Student: The binder covers a surface of helices, strands and loops on tRNA-specific adenosine deaminase.

The target's sequence is: MSDVELDHEYWMRHALTLAKRAWDEREVPVGAVLVHNHRVIGEGWNRPIGRHDPTAHAEIMALRQGGLVLQNYRLLDTTLYVTLEPCVMCAGAMVHSRIGRVVFGARDAKTGAAGSLIDVLHHPGMNHRVEIIEGVLRDECATLLSDFFRMRRQEIKALKKADRAEGAGPAV

The starting nanobody is: QVQLQESGGGLVQPGGSLRLSCAASGSLFSYYIMGWYRQPPGKQREWVATIFTEGDTAYADSVKGRFAISRDNAKNTVYLQMNDLKPEDTAVYYCNADYGRGESWGQGTQVTVSS

Predicted structure:
């Protein structure tokens, strides 16, 4: 089905736009969009540092908005688009909220809970099964993350070099 | 931190209309998820409407078809057009902005629907 695949790319590009918002805020650039009946009912971007909230992942923010919009913690027949494979926390939230489907871009080998590190979404003890579609705009999603971490490494090196060159200069 | 200022509240008869405005500080308004909430007398604050960053909108069932949220990014302003007002729409209406690293609430504007 090519029209459905084009719809997935359309929504994943929206999620990428939100991920770039997280980048601008110096957050790991992950974005998420929650869709119900072809309408956006939640948007999220990674913001745990800026919100001082360890649970403020893109997925969690999008799901919370979906709960507000649907006036229900059960988010039946929804699709969550996220640029990075969800971690254990977010996968658990997806099961609890009963979303129909998660569509993600890049895998997260270290913390991914949709098949990489662990499979929370399809664990046989779960009381709800979330359909998984992976790899939508995979290379764009992965490149955004690798570019961010490269930029952050270079930024940190430059800051440390400037501090050593200035010695114990005035604090600002 | 984004500061928000609502205006446009007042007394109106049932069936009437009002338009609320919320002016926001800051240069990144187009990135904000904007919303309207209301607190009826003696009740908890409840969600009314949201406008997302790309213009999609969502509404509480109680106001669908009667209220319309919109935004003007050039003026840093979000609006709530309220038509066919009913006594149960009486509340203090609050503007909300989600601007990434935080959220802000306005001080509220009173809407009273009474004959």
């Amino acid at each position: 089905m090519s029209d459905v695949e084009l719809d997935h790319e359309y929504w994943m590009r929206h999620a990428l736009t939100l991920a770039k918002r997280a980048w601008d805020e110096r957050e790991v650039p992950v974005g998420a969009v929650l869709v119900h009946n072809h309408r956006v009912i939640g948007e999220g971007w990674n913001r745990p540092i800026g919100r001082h909230d360890p649970t403020a992942h893109a997925e969690i923010m999008a799901l919370r908005q979906g709960g507000l919009v649907l006036q229900n913690y059960r988010l039946l027949d929804t699709t969550l688009y996220v640029t990075l494979e969800p971690c254990v926390m977010c996968a658990g939230a997806m099961v609890h909220s009963r979303i129909g489907r998660v569509v993600f871009g890049a895998r997260d080998a270290k913390t991914g809970a949709a098949g990489s590190l662990i499979d929370v979404l399809h664990h046989p003890g779960m009381n709800h099964r979330v359909e998984i579609i992976e790899g939508v705009l995979r290379d764009e999603c992965a490149t955004l993350l690798s570019d961010f971490f490269r930029m952050r490494r270079q930024e940190i090196k430059a800051l440390k070099k400037a501090d050593r060159a200035e010695g114990a200069g005035p604090a600002v | 931190q984004v500061q928000l200022q609502e205006s446009g509240g007042g007394l109106v008869q049932p069936g009437g209309s009002l338009r609320l405005s919320c002016a926001a500080s800051g240069s990144l308004f187009s990135y904000y998820i904007m919303g309207w909430y209301r607190q009826p007398p003696g009740k908890q604050r409840e969600w009314v409407a949201t406008i997302f960053t790309e213009g999609d909108t969502a509404y509480a069932d109680s106001v669908k078809g009667r209220f319309a949220i919109s935004r003007d990014n050039a003026k840093n302003t979000v609006y709530l057009q309220m038509n066919d007002l009913k006594p149960e729409d009486t509340a203090v209406y609050y503007c909300n902005a989600d601007y990434g690293r935080g959220e802000s609430w306005g001080q509220g504007t009173q809407v009273t629907v009474s004959s």

How do they meet?

Tutor: All structures and binding outcomes here are computed, not measured. The binder's CDR2 lies against the target's V40 to E43 strand, CDR1 meets R21 and W45, and CDR3 reaches the basic R47 and R51. Framework residue W47 rests on the target's L68 and V69.

Student: What does the first step, G100R/E103A in the binder's CDR3, do?

Tutor: It is predicted to bind far more weakly. G100's backbone hydrogen-bonds to target R51, which E103 only grazes. The variant has no reliable pose; a bulky cation may suit this arginine-rich patch poorly, but either mutation could be responsible.

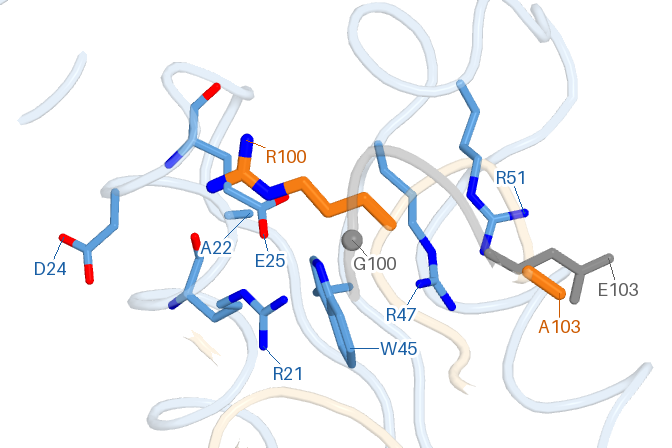
G100R/E103A overlaid on the earlier pose near target R21, E25 and R51, with old side chains gray, new ones orange and target residues blue. Throughout, dashed lines are the polar contacts of just the one model drawn; the text follows the consensus of the predictions, so the two can differ.

Student: And I33Y/D98E?

Tutor: That pair underperforms badly in silico. I33 in CDR1 touches target W45, while D98 in CDR3 forms salt bridges with R47 and R51. Both replacements are larger and may not fit, though the variant's placement is uncertain.

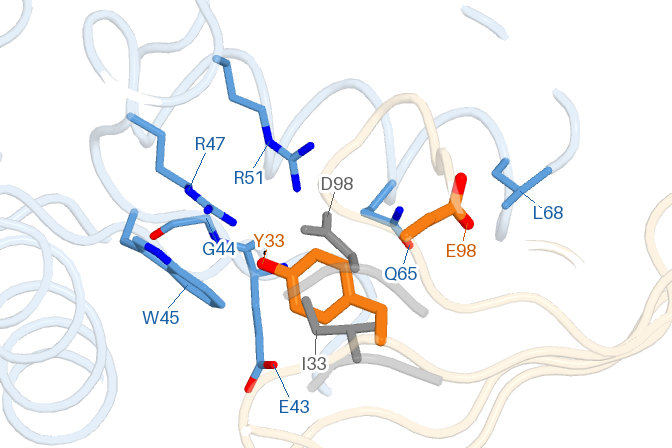
I33Y/D98E near target W45, R47 and R51.

Student: What about A58D/Y99D?

Tutor: The predicted effect is strongly negative. A58 in CDR2 sits against target V69, and Y99 in CDR3 brushes E25 and W45. No dependable pose emerges, but a charge beside valine is one plausible cost.

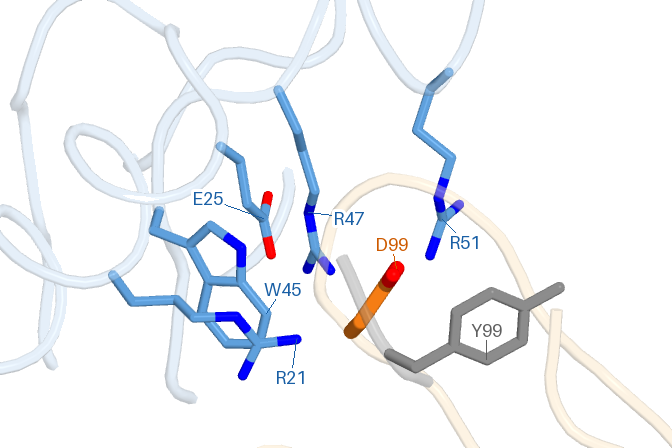
Y99D overlaid on the earlier pose near target E25 and W45.

Student: How does T53V/R101T fare?

Tutor: It is expected to be a much weaker binder. T53 in CDR2 hydrogen-bonds to target E43, and R101 in CDR3 leans on G50. Valine lacks threonine's hydroxyl, which may matter, although the new contacts cannot be trusted.

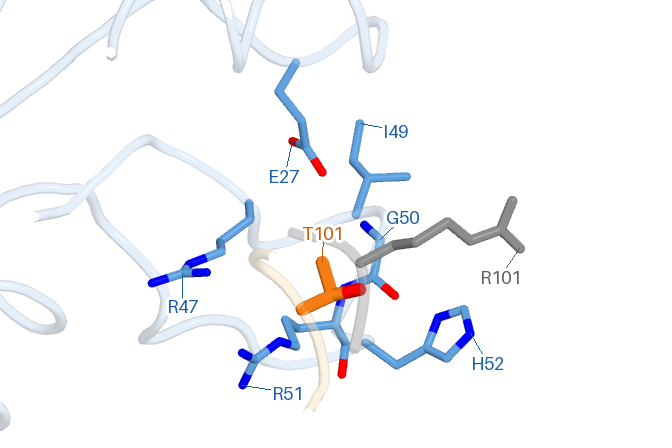
R101T overlaid on the earlier pose near target G50 and R51.

Student: What happens with Y31F/G100S?

Tutor: It is predicted to bind more tightly and replaces the starting design as the current lead. In CDR1, F31 still lies on target R21 but loses Y31's backbone hydrogen bond. S100 trades glycine's bond to R51 for hydrogen bonds to R21 and W45, plus contact with E25. Binder D98 gains a hydrogen bond to Q65, and Y99 a backbone one to R51. Serine's small polar side chain seems well suited, but neither mutation is tested alone.

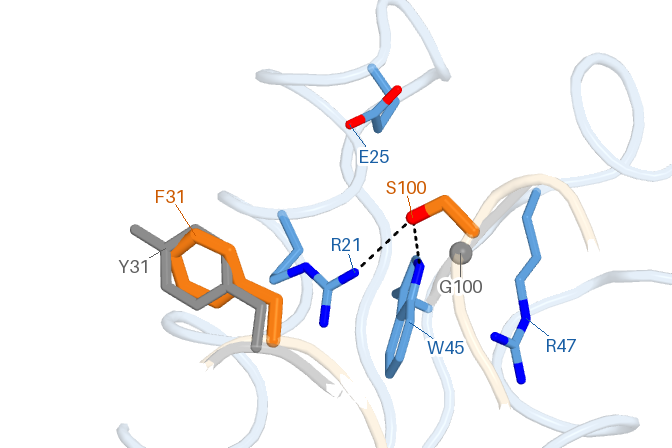
Y31F/G100S near target R21, E25 and W45.

Student: And G102D?

Tutor: It is predicted to be very harmful. G102 in CDR3 makes a backbone hydrogen bond to target R51, and the variant cannot be placed reliably. An acid near arginine looks attractive, but the loop may need glycine's smallness or flexibility.

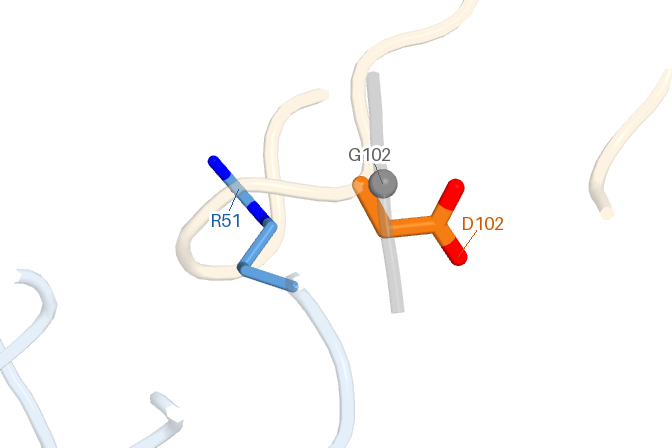
G102D overlaid on the earlier pose beside target R51.

Student: What does F31A/Y99T do?

Tutor: It is predicted to be harmless but no help, so the current lead stays. A31 still touches target R21, and T99 keeps the backbone bonds to R47 and R51, though G102 loses its own. Neither aromatic ring appears essential.

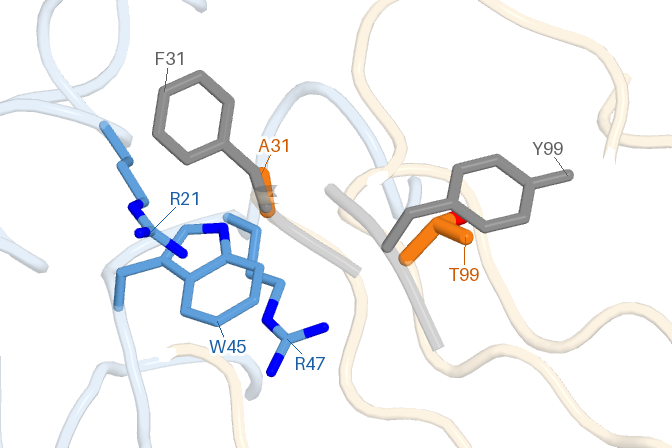
F31A/Y99T near target R21, W45 and R47.

Student: How about E54Q?

Tutor: It is expected to be a much stronger binder and becomes the current lead. This CDR2 residue rests on target H14 before and after, and binder I33 gains contact with E43. So small a change in contacts hardly explains the result. Perhaps removing a negative charge near the target's acidic E43 relieves repulsion while preserving shape and polarity.

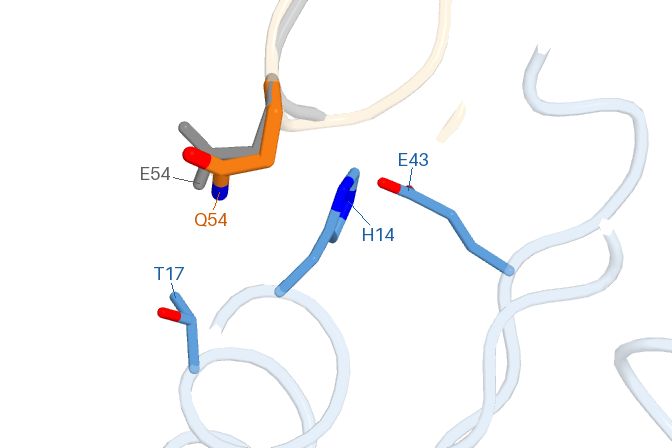
E54Q near target H14, T17 and E43.

Student: What comes of I33W/F52Q?

Tutor: The predicted effect is sharply negative. I33 lies against target E43 and W45, and F52 in CDR2 spans V40 to E43. With no credible new pose, I can only infer that tryptophan crowds its site or glutamine sacrifices hydrophobic packing.

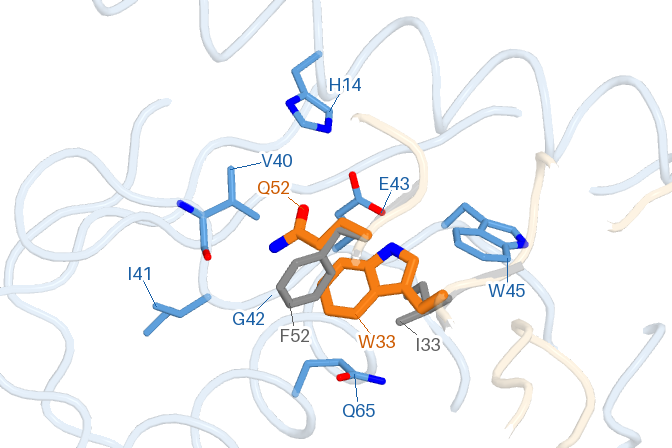
I33W/F52Q overlaid on the earlier pose near target V40 to E43 and W45.

Student: And F31I/Y99R?

Tutor: It underperforms the current lead in silico. I31 retains contact with target R21, and R99 the backbone bonds to R47 and R51, but G102's bond to R51 disappears. Branching at 31 or positive charge beside those arginines could be the cost.

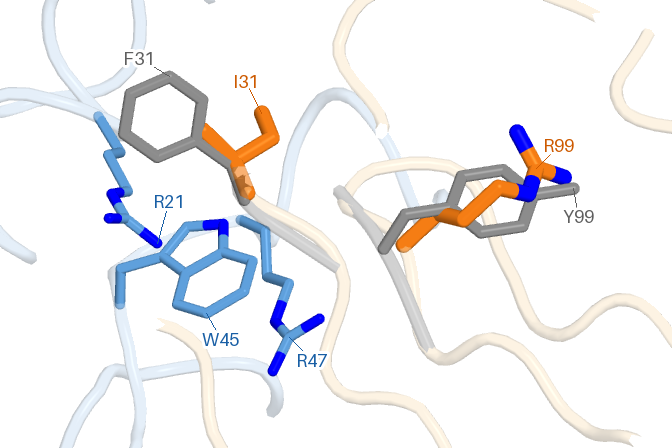
F31I/Y99R near target R21, W45 and R47.

Student: What about F31K/R101G?

Tutor: Predicted binding is essentially unchanged, and the pair is not kept. K31 stays on target R21 and adds a salt bridge to D24, while binder Q54 reaches T17. R101's salt bridge to E25, present in the current lead, goes, leaving glycine to skim G50 and R51. The changes may cancel, or neither bridge may matter much.

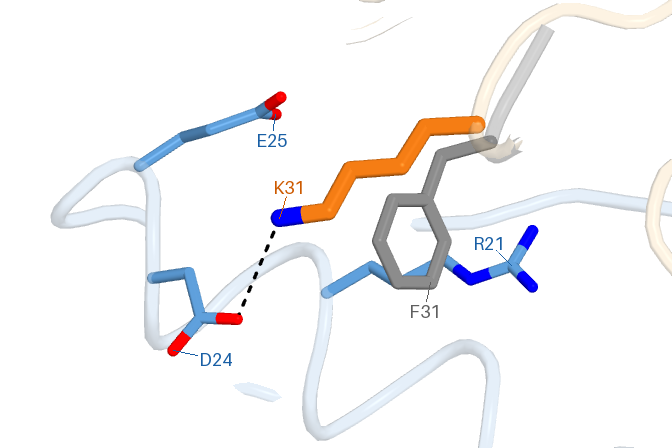
F31K near target R21, D24 and E25.

Student: How does F52L/Y99F do?

Tutor: It is predicted to bind much more weakly. F52 covers the target strand and Y99 has backbone bonds to R47 and R51, whereas the variant has no convincing pose. Since position 99 tolerates threonine, I suspect the loss of F52's broad ring.

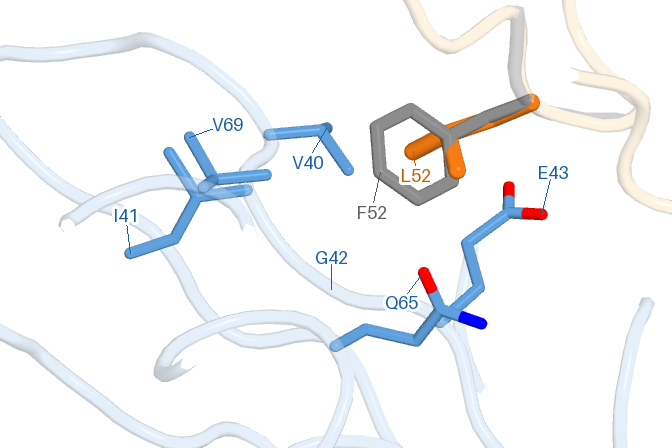
F52L overlaid on the earlier pose near target V40 to E43.

Student: And the step to T53N/Q54L?

Tutor: It underperforms by a wide margin in silico. N53 keeps hydrogen bonds to target E43, adds one to R21 and touches L18; L54 touches T17 as well as H14. However, binder I33 loses contact with E43, and binder D56 comes close to that like charge. Extra contacts may not compensate for a disturbed fit.

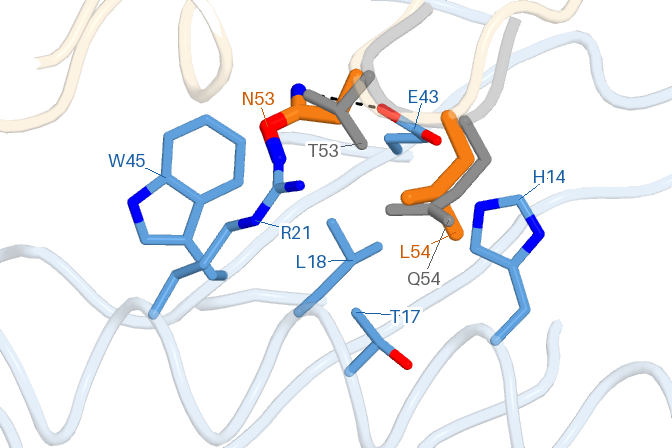
T53N/Q54L near target H14, L18, R21 and E43.

Student: What does Y99M/S100K do?

Tutor: It is predicted to be highly harmful. M99 loses the backbone bonds to target R47 and R51. K100 still touches E25 but lacks serine's bonds to W45 and, in the current lead, R51. The bonds from binder D98 to Q65 and G102 to R51 also vanish. As with arginine earlier, a long cation at 100 may displace the loop.

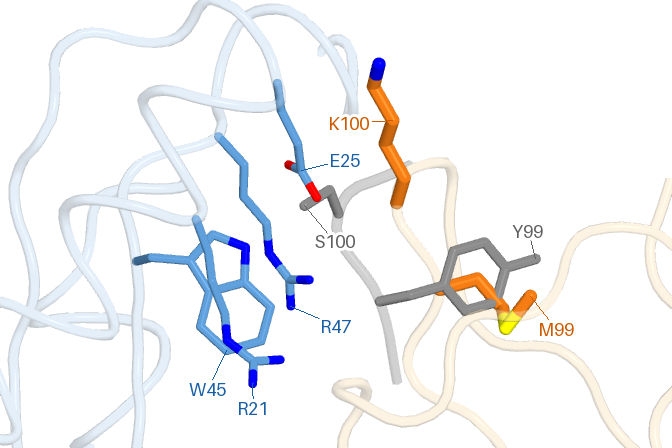
Y99M/S100K near target E25, W45 and R47.

Student: How about F31V?

Tutor: It is expected to be a weaker binder. Valine still meets target R21, and binder Q54 gains T17, so the contacts do not explain it. Together with the isoleucine variant, it suggests that branching next to the backbone is unfavorable here.

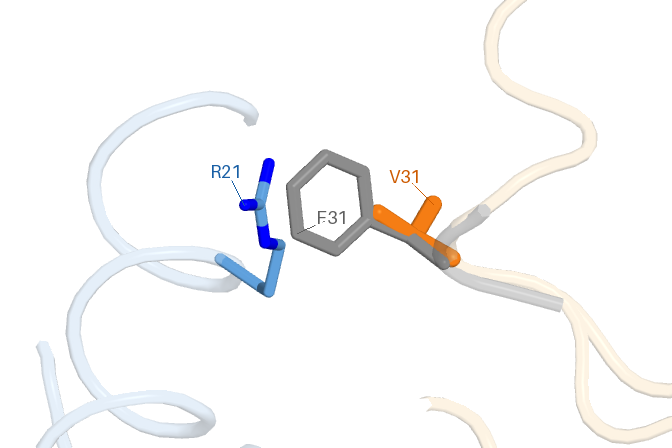
F31V beside target R21.

Student: And F31E/D56N?

Tutor: It outperforms the current lead in silico and takes its place. E31 keeps the contact with target R21, despite lying near the like-charged D24, and N56 in CDR2 stays on V40. Glutamate may complement the arginine, or a neutral 56 may suit the strand carrying E43; the two effects cannot be separated.

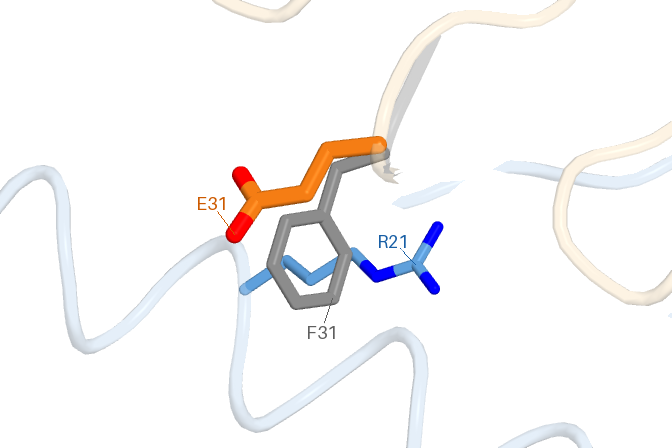
F31E beside target R21.

Student: What happens with E31D/G102L?

Tutor: The predicted effect is large and negative. D31 adds a salt bridge to target R21, but L102 loses glycine's backbone bond to R51. Binder S100 gains a bond to E25 and R101 touches G50, while binder Y37, T53 and D98 lose contact with L68, W45 and Q65, respectively. Given G102D, replacing glycine is the likelier cause.

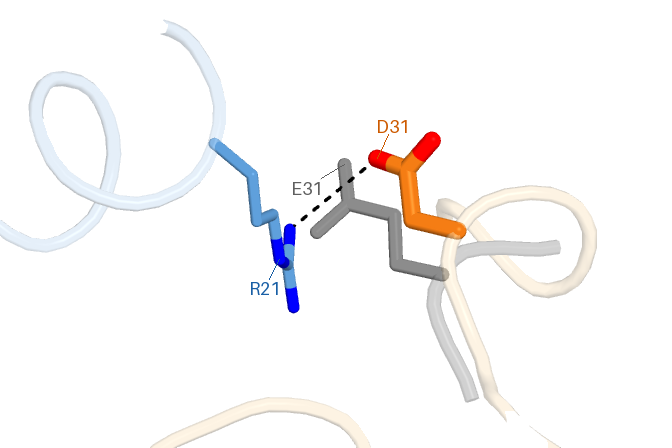
E31D beside target R21.

Student: Which design is best overall?

Tutor: The one carrying Y31E/E54Q/D56N/G100S, which is predicted to bind far more tightly than the start.

Its sequence is: QVQLQESGGGLVQPGGSLRLSCAASGSLFSEYIMGWYRQPPGKQREWVATIFTQGNTAYADSVKGRFAISRDNAKNTVYLQMNDLKPEDTAVYYCNADYSRGESWGQGTQVTVSS

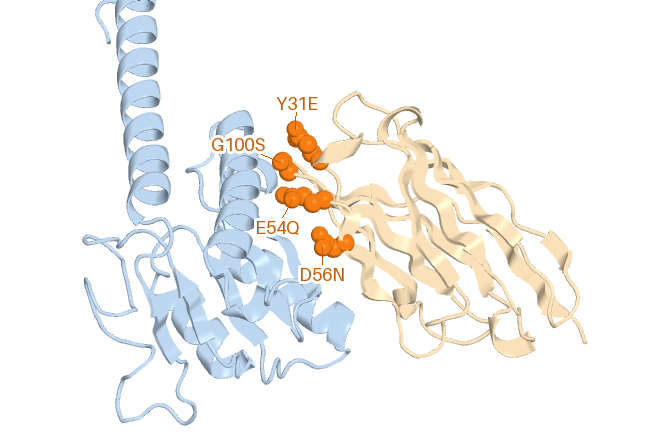
The final complex, with the target pale blue, the binder pale orange and side chains that differ from the start as orange spheres.

Student: So what does this target want from a binder?

Tutor: The predictions favor a CDR2 with aromatic F52 across the target strand, T53 bonded to E43, and neutral amides at 54 and 56. Only E54Q shows its benefit in isolation. Binder I33 on target W45, and framework Y37 and W47 around L68, supply further hydrophobic contact.

In CDR3, they favor acidic D98 against target R47 and R51, a small polar residue at 100 and glycine at 102, preserving the backbone bonds to R51. Binder positions 31, 99 and 101 appear more forgiving, with glutamate at 31 in the best design.

They argue against valine at 31 and replacing G102. Less certainly, because those mutations come in pairs, they also disfavor isoleucine at 31, large aromatics at 33, an acid at 58, long cations at 100, and changes to F52, T53 or D98.